Side-chain swaps in an antibody Fv against a bacterial 4Fe-4S ferredoxin-type protein

The target, a bacterial 4Fe-4S ferredoxin-type domain-containing protein: MAKGRVTIDREQCKGCSNCISVCPTKILYLDKENMNSWGYYPAAITDMEKCIGCANCAMMCPDICITVERLDKEEGK

The starting Fv, heavy and light variable domains: VH: EVQLVESGGGLIQPGGSLRLSCAASGLTLSSYAMSWVRQAPGKGLEWVSVINRRGRTRYADSVKGRFTISRDNSKNTLYLQMNSLRAEDTAVYYCARLKPRDGSWGQGTLVTVSS VL: DIQMTQSPSSLSASVGDRVTITCQASQDVSIFLNWYQQKPGKAPKLLIYDASNLQTGVPSRFSGSGSGTDFTFTISSLQPEDIATYYCQQTKYNPATFGQGTRLEIK

Folding the sequences together gives this model.
Amino acid sequence: MAKGRVTIDREQCKGCSNCISVCPTKILYLDKENMNSWGYYPAAITDMEKCIGCANCAMMCPDICITVERLDKEEGK
Amino acid sequence: EVQLVESGGGLIQPGGSLRLSCAASGLTLSSYAMSWVRQAPGKGLEWVSVINRRGRTRYADSVKGRFTISRDNSKNTLYLQMNSLRAEDTAVYYCARLKPRDGSWGQGTLVTVSS
Amino acid sequence: DIQMTQSPSSLSASVGDRVTITCQASQDVSIFLNWYQQKPGKAPKLLIYDASNLQTGVPSRFSGSGSGTDFTFTISSLQPEDIATYYCQQTKYNPATFGQGTRLEIK
Repeated sequence: MAKGRVTIDREQCKGCSNCISVCPTKILYLDKENMNSWGYYPAAITDMEKCIGCANCAMMCPDICITVERLDKEEGK
Repeated sequence: EVQLVESGGGLIQPGGSLRLSCAASGLTLSSYAMSWVRQAPGKGLEWVSVINRRGRTRYADSVKGRFTISRDNSKNTLYLQMNSLRAEDTAVYYCARLKPRDGSWGQGTLVTVSS
Repeated sequence: DIQMTQSPSSLSASVGDRVTITCQASQDVSIFLNWYQQKPGKAPKLLIYDASNLQTGVPSRFSGSGSGTDFTFTISSLQPEDIATYYCQQTKYNPATFGQGTRLEIK
């Protein structure tokens, strides 16, 4: 069950891969099939259910393209 | 035509506060990440801060905790609130959209921090 | 922070000369390096983004190359209007640091 939800602003992403390198559950990748309007292959998410809500991806994004919402407050107690 | 016009610079003593404004025309500020970049007299460029389309912010370590970037979408205006000013904050401050192919810079406003 | 070191700090060249400026990053920044031109009293202008891509409206005499830590900016045939200070900037990591600048003059 996902503990976080990740939203990526694809139009602002330049495909630098910083978010991919810091995701502990490895759910981020570059979408090589769908170029954004600026000519970049942006970051995208697979297996959102594995997200732990750590926000490492958002912190490392130089273009601030990533928002992470914590979903585990109700379960945490 | 995109125009970015900074204002609010001036002379201030160390420890003082100042708010810079950047009025935009020809673009909607909420559609882009917007940055402040500064340049000390006779020196190079230094990135200061950015605010993204969703309101998330980042700061250079040299200003973190003292400066706050913000945006008023109804006035299409970007701000930089500068607190606890130091002599090393003396610079021309530019607001800028740093996006490739759509980049725009203002002409800058001078902030001088001196006793 | 990533340090960006430009060489040379200043240079003089004649109209028509090929001019080369280098920029070295203290860490690998991939291709995420921009080049700016700043004329006296003016705001910087983006010329090259992501190491080698020419910004719209920039004359083709300007070019850039490199990746990783070593980058080169070239003016193939110097024109009088190219008198300016040139800056590189990495954009892979926060803060997006600039080089110290290279002042270019016409002899």

Residues are numbered sequentially along each chain, and those not marked heavy-chain or light-chain belong to the target. All structures and outcomes here were computed rather than measured, and real binding may differ.

The site consisted largely of loops, with some help from short helical stretches and a strand. In the starting model, heavy-chain CDR-H2 gathered around Ile64 and formed a salt bridge to Asp9, while CDR-H3 lay against Trp38. The light chain covered the segment from Lys14 to Asn18 and also reached Tyr40 and Met60. Each trial made one swap in the best design so far, called the parent, and was judged against it.

1. Aspartate in place of light-chain Phe32 greatly weakened predicted binding. The phenyl ring, in CDR-L1, had rested on Lys14 and Cys16. With aspartate there, the model could not place the binder reliably, so no new contacts could be read. A carboxylate might seem a natural partner for a lysine, but the ring's broad nonpolar face was probably what this spot needed. Phenylalanine stayed.

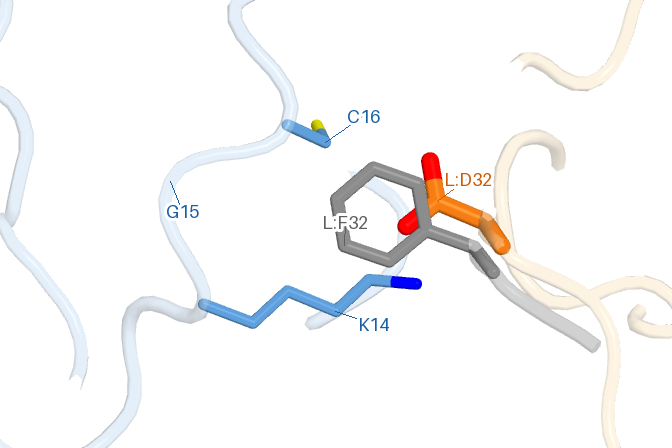
Aspartate in place of light-chain Phe32 beside target Lys14, Gly15 and Cys16, with the old side chain gray, the new one orange and target residues blue. In every panel, a dashed line is a polar contact in that particular model; the description keeps to bonds found in a majority of the models.

2. Tyrosine in place of light-chain Ala96 appeared beneficial to modelled binding. The alanine, in CDR-L3, had made no consistent contact with the target. Tyrosine reached far enough to pack against Pro62 and hydrogen-bond to Asp63. Aromatic rings sit well against proline, and this one presumably filled space that a methyl group had left empty. This design became the parent.

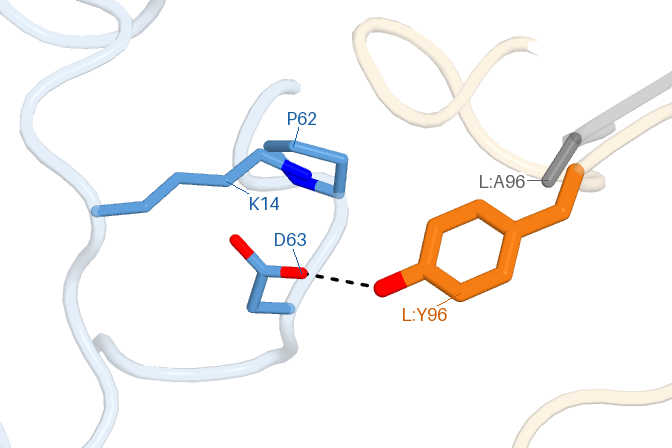
Tyrosine in place of light-chain Ala96, with target Lys14, Pro62 and Asp63.

3. With threonine in place of light-chain Phe32, predicted affinity fell far below the parent's. Threonine still touched Lys14 but did not reach Cys16, and the side-chain hydrogen bond from light-chain Thr91 to Lys14 disappeared. Since a small neutral residue had now fared badly too, charge alone was unlikely to explain the aspartate result. The ring seemed both to cover this loop and to help hold Lys14 for its other partner, and it was kept.

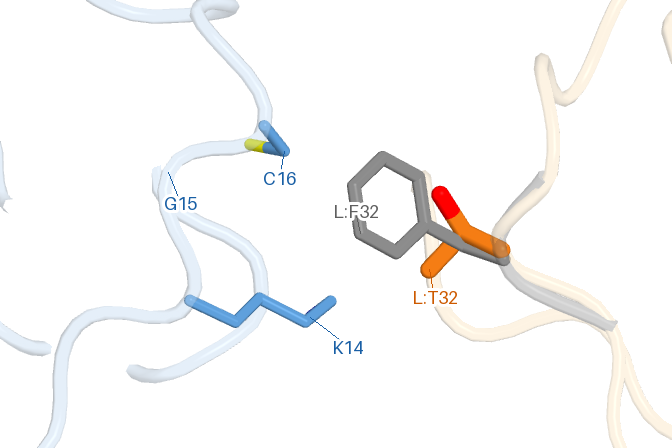
Threonine in place of light-chain Phe32, with target Lys14, Gly15 and Cys16.

4. Next came aspartate in place of heavy-chain Asn52, which lowered the computed affinity. The asparagine, in CDR-H2, had packed on Ile64 and hydrogen-bonded to its backbone. Aspartate, nearly identical in shape, preserved the packing but lost the bond. An amide can donate a hydrogen to a backbone carbonyl and a carboxylate cannot, which was the likely reason. The parent was unchanged.

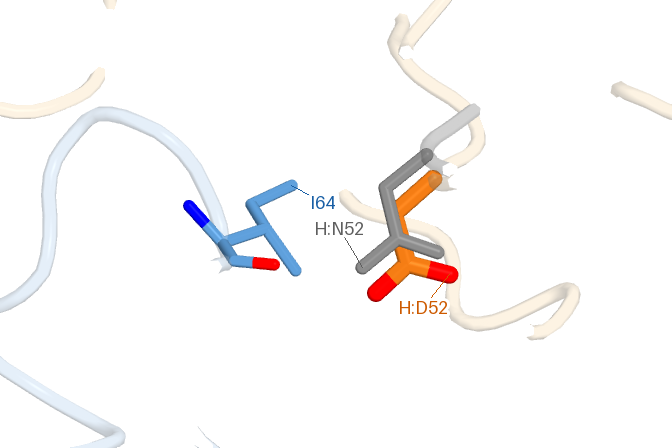
Aspartate in place of heavy-chain Asn52, with target Ile64.

5. Histidine in place of light-chain Tyr93 was likely a wash for binding. The tyrosine, in CDR-L3, had leaned on Met60, whereas the smaller ring only grazed Asn18 and Pro62. Elsewhere, heavy-chain Arg54 picked up a contact with Thr7. Either the Met60 contact was worth little or its loss was offset, and the swap was not carried forward.

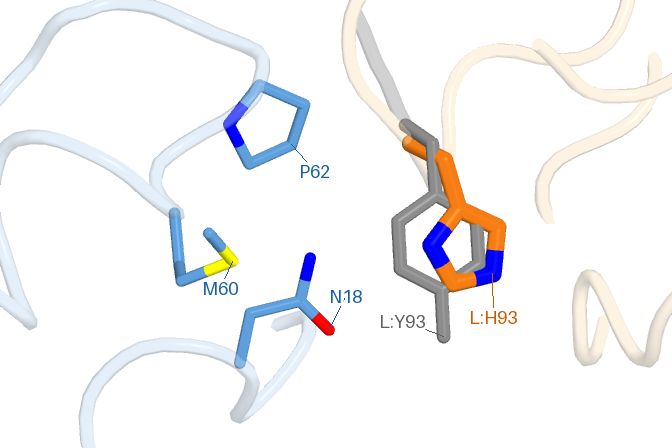
Histidine in place of light-chain Tyr93, with target Asn18, Met60 and Pro62.

6. The binder was then given lysine in place of light-chain Asp50, and predicted binding was badly impaired. The aspartate, in CDR-L2, had hydrogen-bonded to Tyr40, a natural pairing of carboxylate and phenolic hydroxyl. Lysine merely lay against that residue, and light-chain Thr91 lost its side-chain bond to Lys14. Several contacts appeared, from heavy-chain Tyr32 to Trp38, heavy-chain Arg54 to Thr67 and light-chain Phe32 to Gly15, but they evidently did not make up the difference. Aspartate stayed.

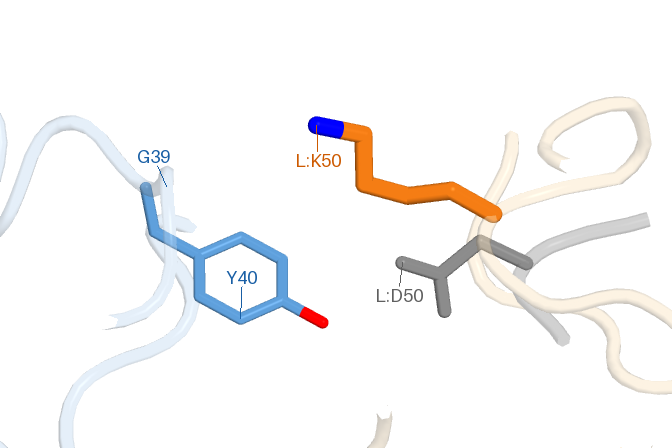
Lysine in place of light-chain Asp50, with target Gly39 and Tyr40.

7. Lysine in place of heavy-chain Arg101 had no appreciable effect on predicted binding. The arginine, in CDR-H3, had both packed on Trp38 and hydrogen-bonded to its backbone. Lysine gave up the packing and kept the bond, suggesting that a long donor able to reach the backbone was sufficient. The parent retained arginine.

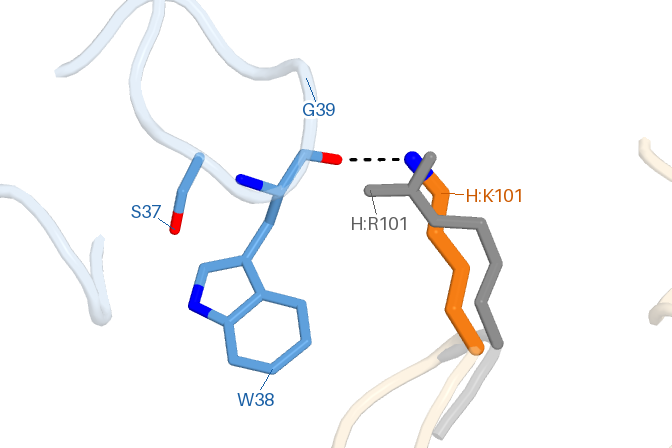
Lysine in place of heavy-chain Arg101, with target Ser37, Trp38 and Gly39.

8. Arginine in place of light-chain Asp50 appeared highly detrimental to modelled binding. Like lysine, it traded the hydrogen bond to Tyr40 for simple packing. Again heavy-chain Tyr32 met Trp38, and again the side-chain bond between light-chain Thr91 and Lys14 broke. The repeat suggested that a long cation here both removed the acceptor for Tyr40 and disturbed Lys14, although charge and size could not be separated. The swap was dropped.

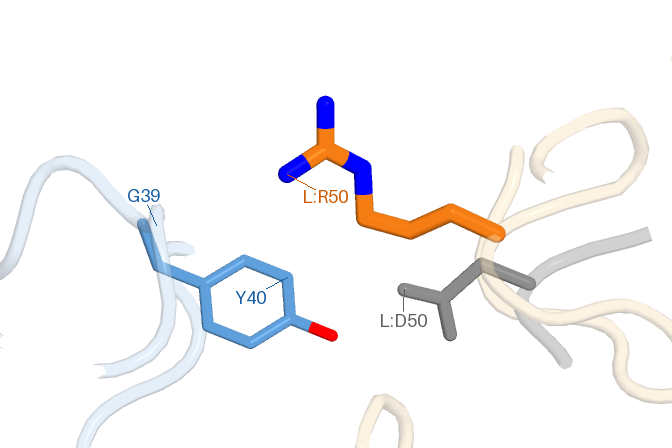
Arginine in place of light-chain Asp50, with target Gly39 and Tyr40.

9. With arginine in place of light-chain Lys92, predicted affinity stayed at about the parent's level. The lysine, in CDR-L3, had hydrogen-bonded to the backbone of Cys16 and held Asn18 through both its main chain and its side chain. Arginine kept the bonds to Asn18 but not the one to Cys16, which therefore seemed dispensable. Lysine remained in the parent.

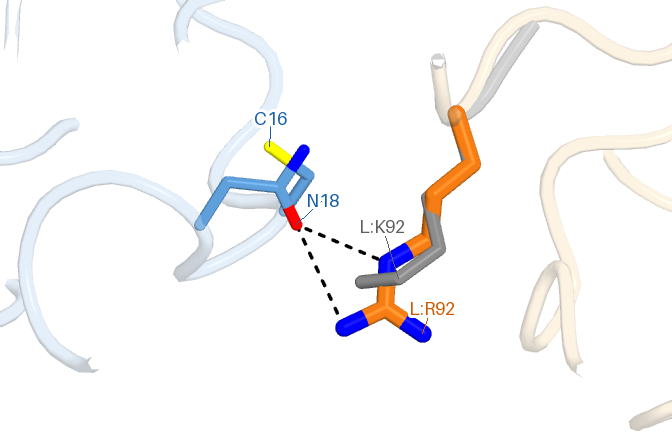
Arginine in place of light-chain Lys92, with target Cys16 and Asn18.

10. Phenylalanine in place of light-chain Tyr96 neither raised nor lowered the computed affinity to any real extent. Removing the hydroxyl cost the bond to Asp63, while the ring stayed on Pro62. This pointed to the ring as the main source of the gain in trial 2. The inference was not airtight, because new hydrogen bonds from heavy-chain Arg54 to Thr67 and from light-chain Asn94 to the Pro62 backbone may have compensated. Tyrosine was kept.

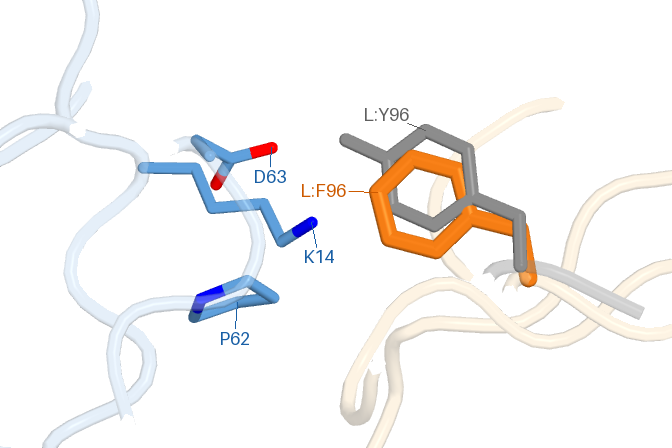
Phenylalanine in place of light-chain Tyr96, with target Lys14, Pro62 and Asp63.

11. Leucine in place of heavy-chain Ala33 was likely an improvement in binding. The alanine, in CDR-H1, had only brushed Gln12, whereas leucine extended to pack against Asp63. A hydrocarbon offers nothing to an acid's charge, so the benefit probably came from a closer fit against that loop. This design became the parent, carrying light-chain Tyr96 with it.

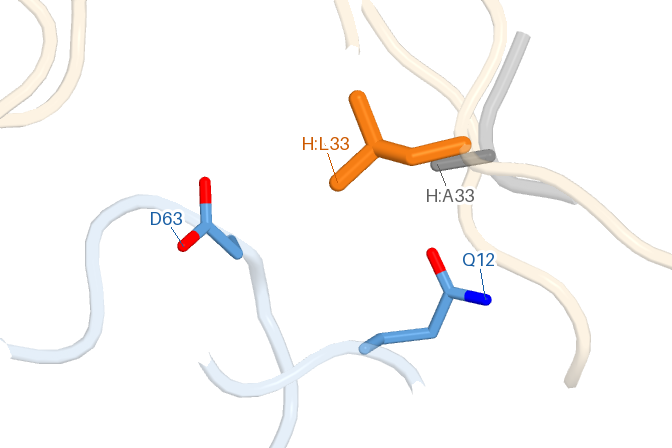
Leucine in place of heavy-chain Ala33, with target Gln12 and Asp63.

12. Putting valine in place of heavy-chain Arg56 had no net effect on predicted binding. In the parent this CDR-H2 arginine made only glancing contact with Ile64 and Thr67. Valine packed on Ile64, a sensible hydrophobic match, but perhaps added little to a residue already attended by heavy-chain Asn52 and Arg58. The swap was not adopted.

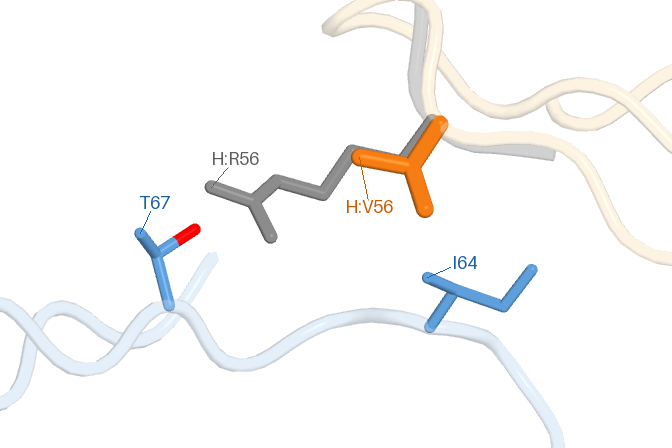
Valine in place of heavy-chain Arg56, with target Ile64 and Thr67.

13. Histidine in place of heavy-chain Lys99 improved predicted binding. In the parent this CDR-H3 lysine simply lay against Trp38. Histidine packed among Gln12, Lys14 and Asp63, and hydrogen-bonded to both the Gln12 backbone and Asp63. Around it, heavy-chain Leu33 gained contact with Gln12, and heavy-chain Pro100 settled on Trp38 as heavy-chain Asp102 left it. A compact polar ring apparently suited this niche better than a flexible cation, bridging two separate stretches of the target. This design became the parent.

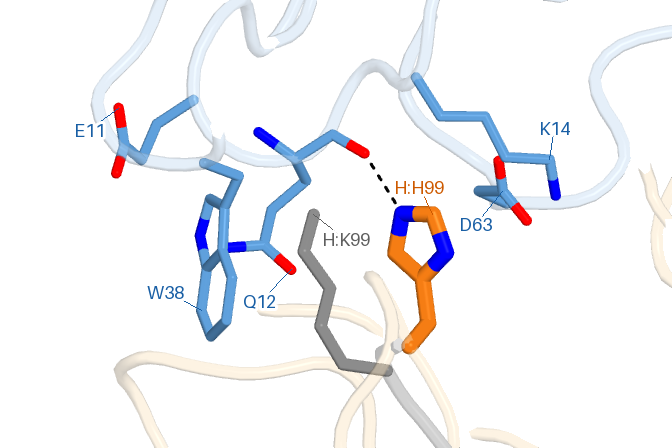
Histidine in place of heavy-chain Lys99, with target Glu11, Gln12, Lys14, Trp38 and Asp63.

14. Tryptophan in place of light-chain Phe32 appeared inconsequential for modelled binding. The indole preserved the packing on Lys14 and Cys16 and also reached Tyr40. Set beside aspartate and threonine, this suggested that the position needed a large ring but gained nothing from further bulk. Phenylalanine stayed.

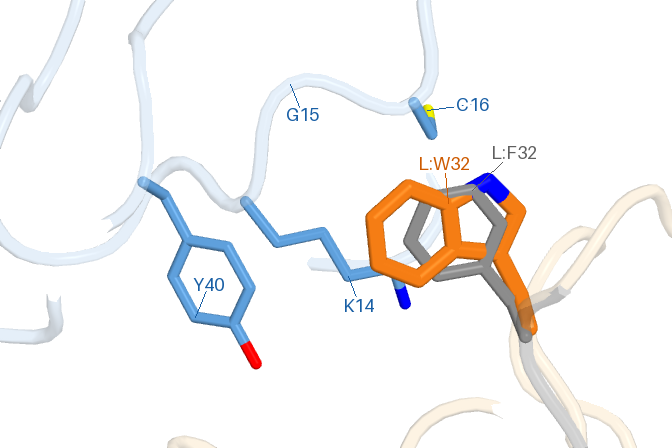
Tryptophan in place of light-chain Phe32, with target Lys14, Gly15, Cys16 and Tyr40.

15. With tryptophan in place of light-chain Tyr93, predicted affinity was essentially that of the parent. Tryptophan kept the contact with Met60 and added one with Asn18, while heavy-chain Pro100 came against Gln12. Smaller and larger rings had now both matched tyrosine, so this position seemed tolerant and the extra contacts of little value. The swap was not kept.

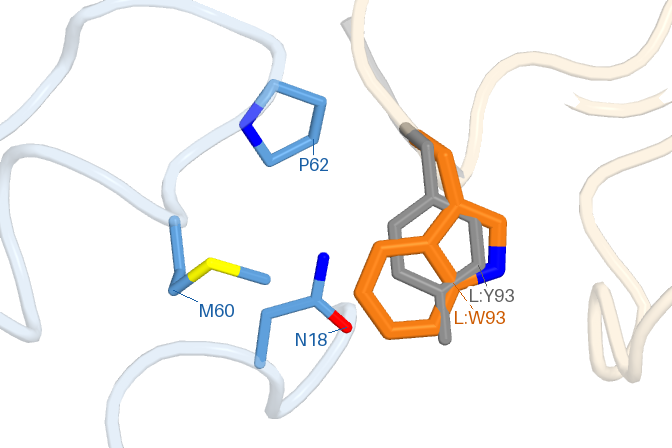
Tryptophan in place of light-chain Tyr93, with target Asn18, Met60 and Pro62.

The best design was the one from trial 13, which combined light-chain Tyr96 with heavy-chain Leu33 and His99. It was predicted to bind far better than the starting Fv, and its interface was modelled with confidence.

Its sequences: VH: EVQLVESGGGLIQPGGSLRLSCAASGLTLSSYLMSWVRQAPGKGLEWVSVINRRGRTRYADSVKGRFTISRDNSKNTLYLQMNSLRAEDTAVYYCARLHPRDGSWGQGTLVTVSS VL: DIQMTQSPSSLSASVGDRVTITCQASQDVSIFLNWYQQKPGKAPKLLIYDASNLQTGVPSRFSGSGSGTDFTFTISSLQPEDIATYYCQQTKYNPYTFGQGTRLEIK

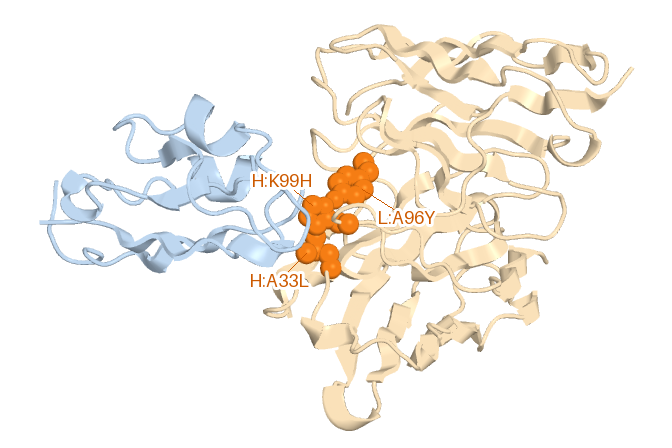
The whole final complex, with the target pale blue, the binder pale orange and the side chains that differ from the start shown as orange spheres.

Against this target, the predictions favored filling the space around Pro62, Asp63 and Gln12. That meant an aromatic ring at light-chain 96, with the hydroxyl apparently optional, leucine rather than alanine at heavy-chain 33, and a hydrogen-bonding histidine at heavy-chain 99. They also favored keeping a large aromatic at light-chain 32 over Lys14 and Cys16, aspartate at light-chain 50 for Tyr40, and an amide at heavy-chain 52 for the Ile64 backbone. Heavy-chain Arg53 on Asp9, heavy-chain Arg58 on the backbone of Ala58 and Cys61, and light-chain Thr91 on Lys14 completed the polar framework, though none was varied.

The models were indifferent to lysine or arginine at heavy-chain 101 and light-chain 92, to arginine or valine at heavy-chain 56, and to the choice of ring at light-chain 93. They disfavored small polar or acidic residues at light-chain 32, long cations at light-chain 50 and a carboxylate at heavy-chain 52. Every large predicted loss that left a readable structure also broke the side-chain bond from light-chain Thr91 to Lys14, so the surroundings of that lysine looked like the part of the interface most worth preserving.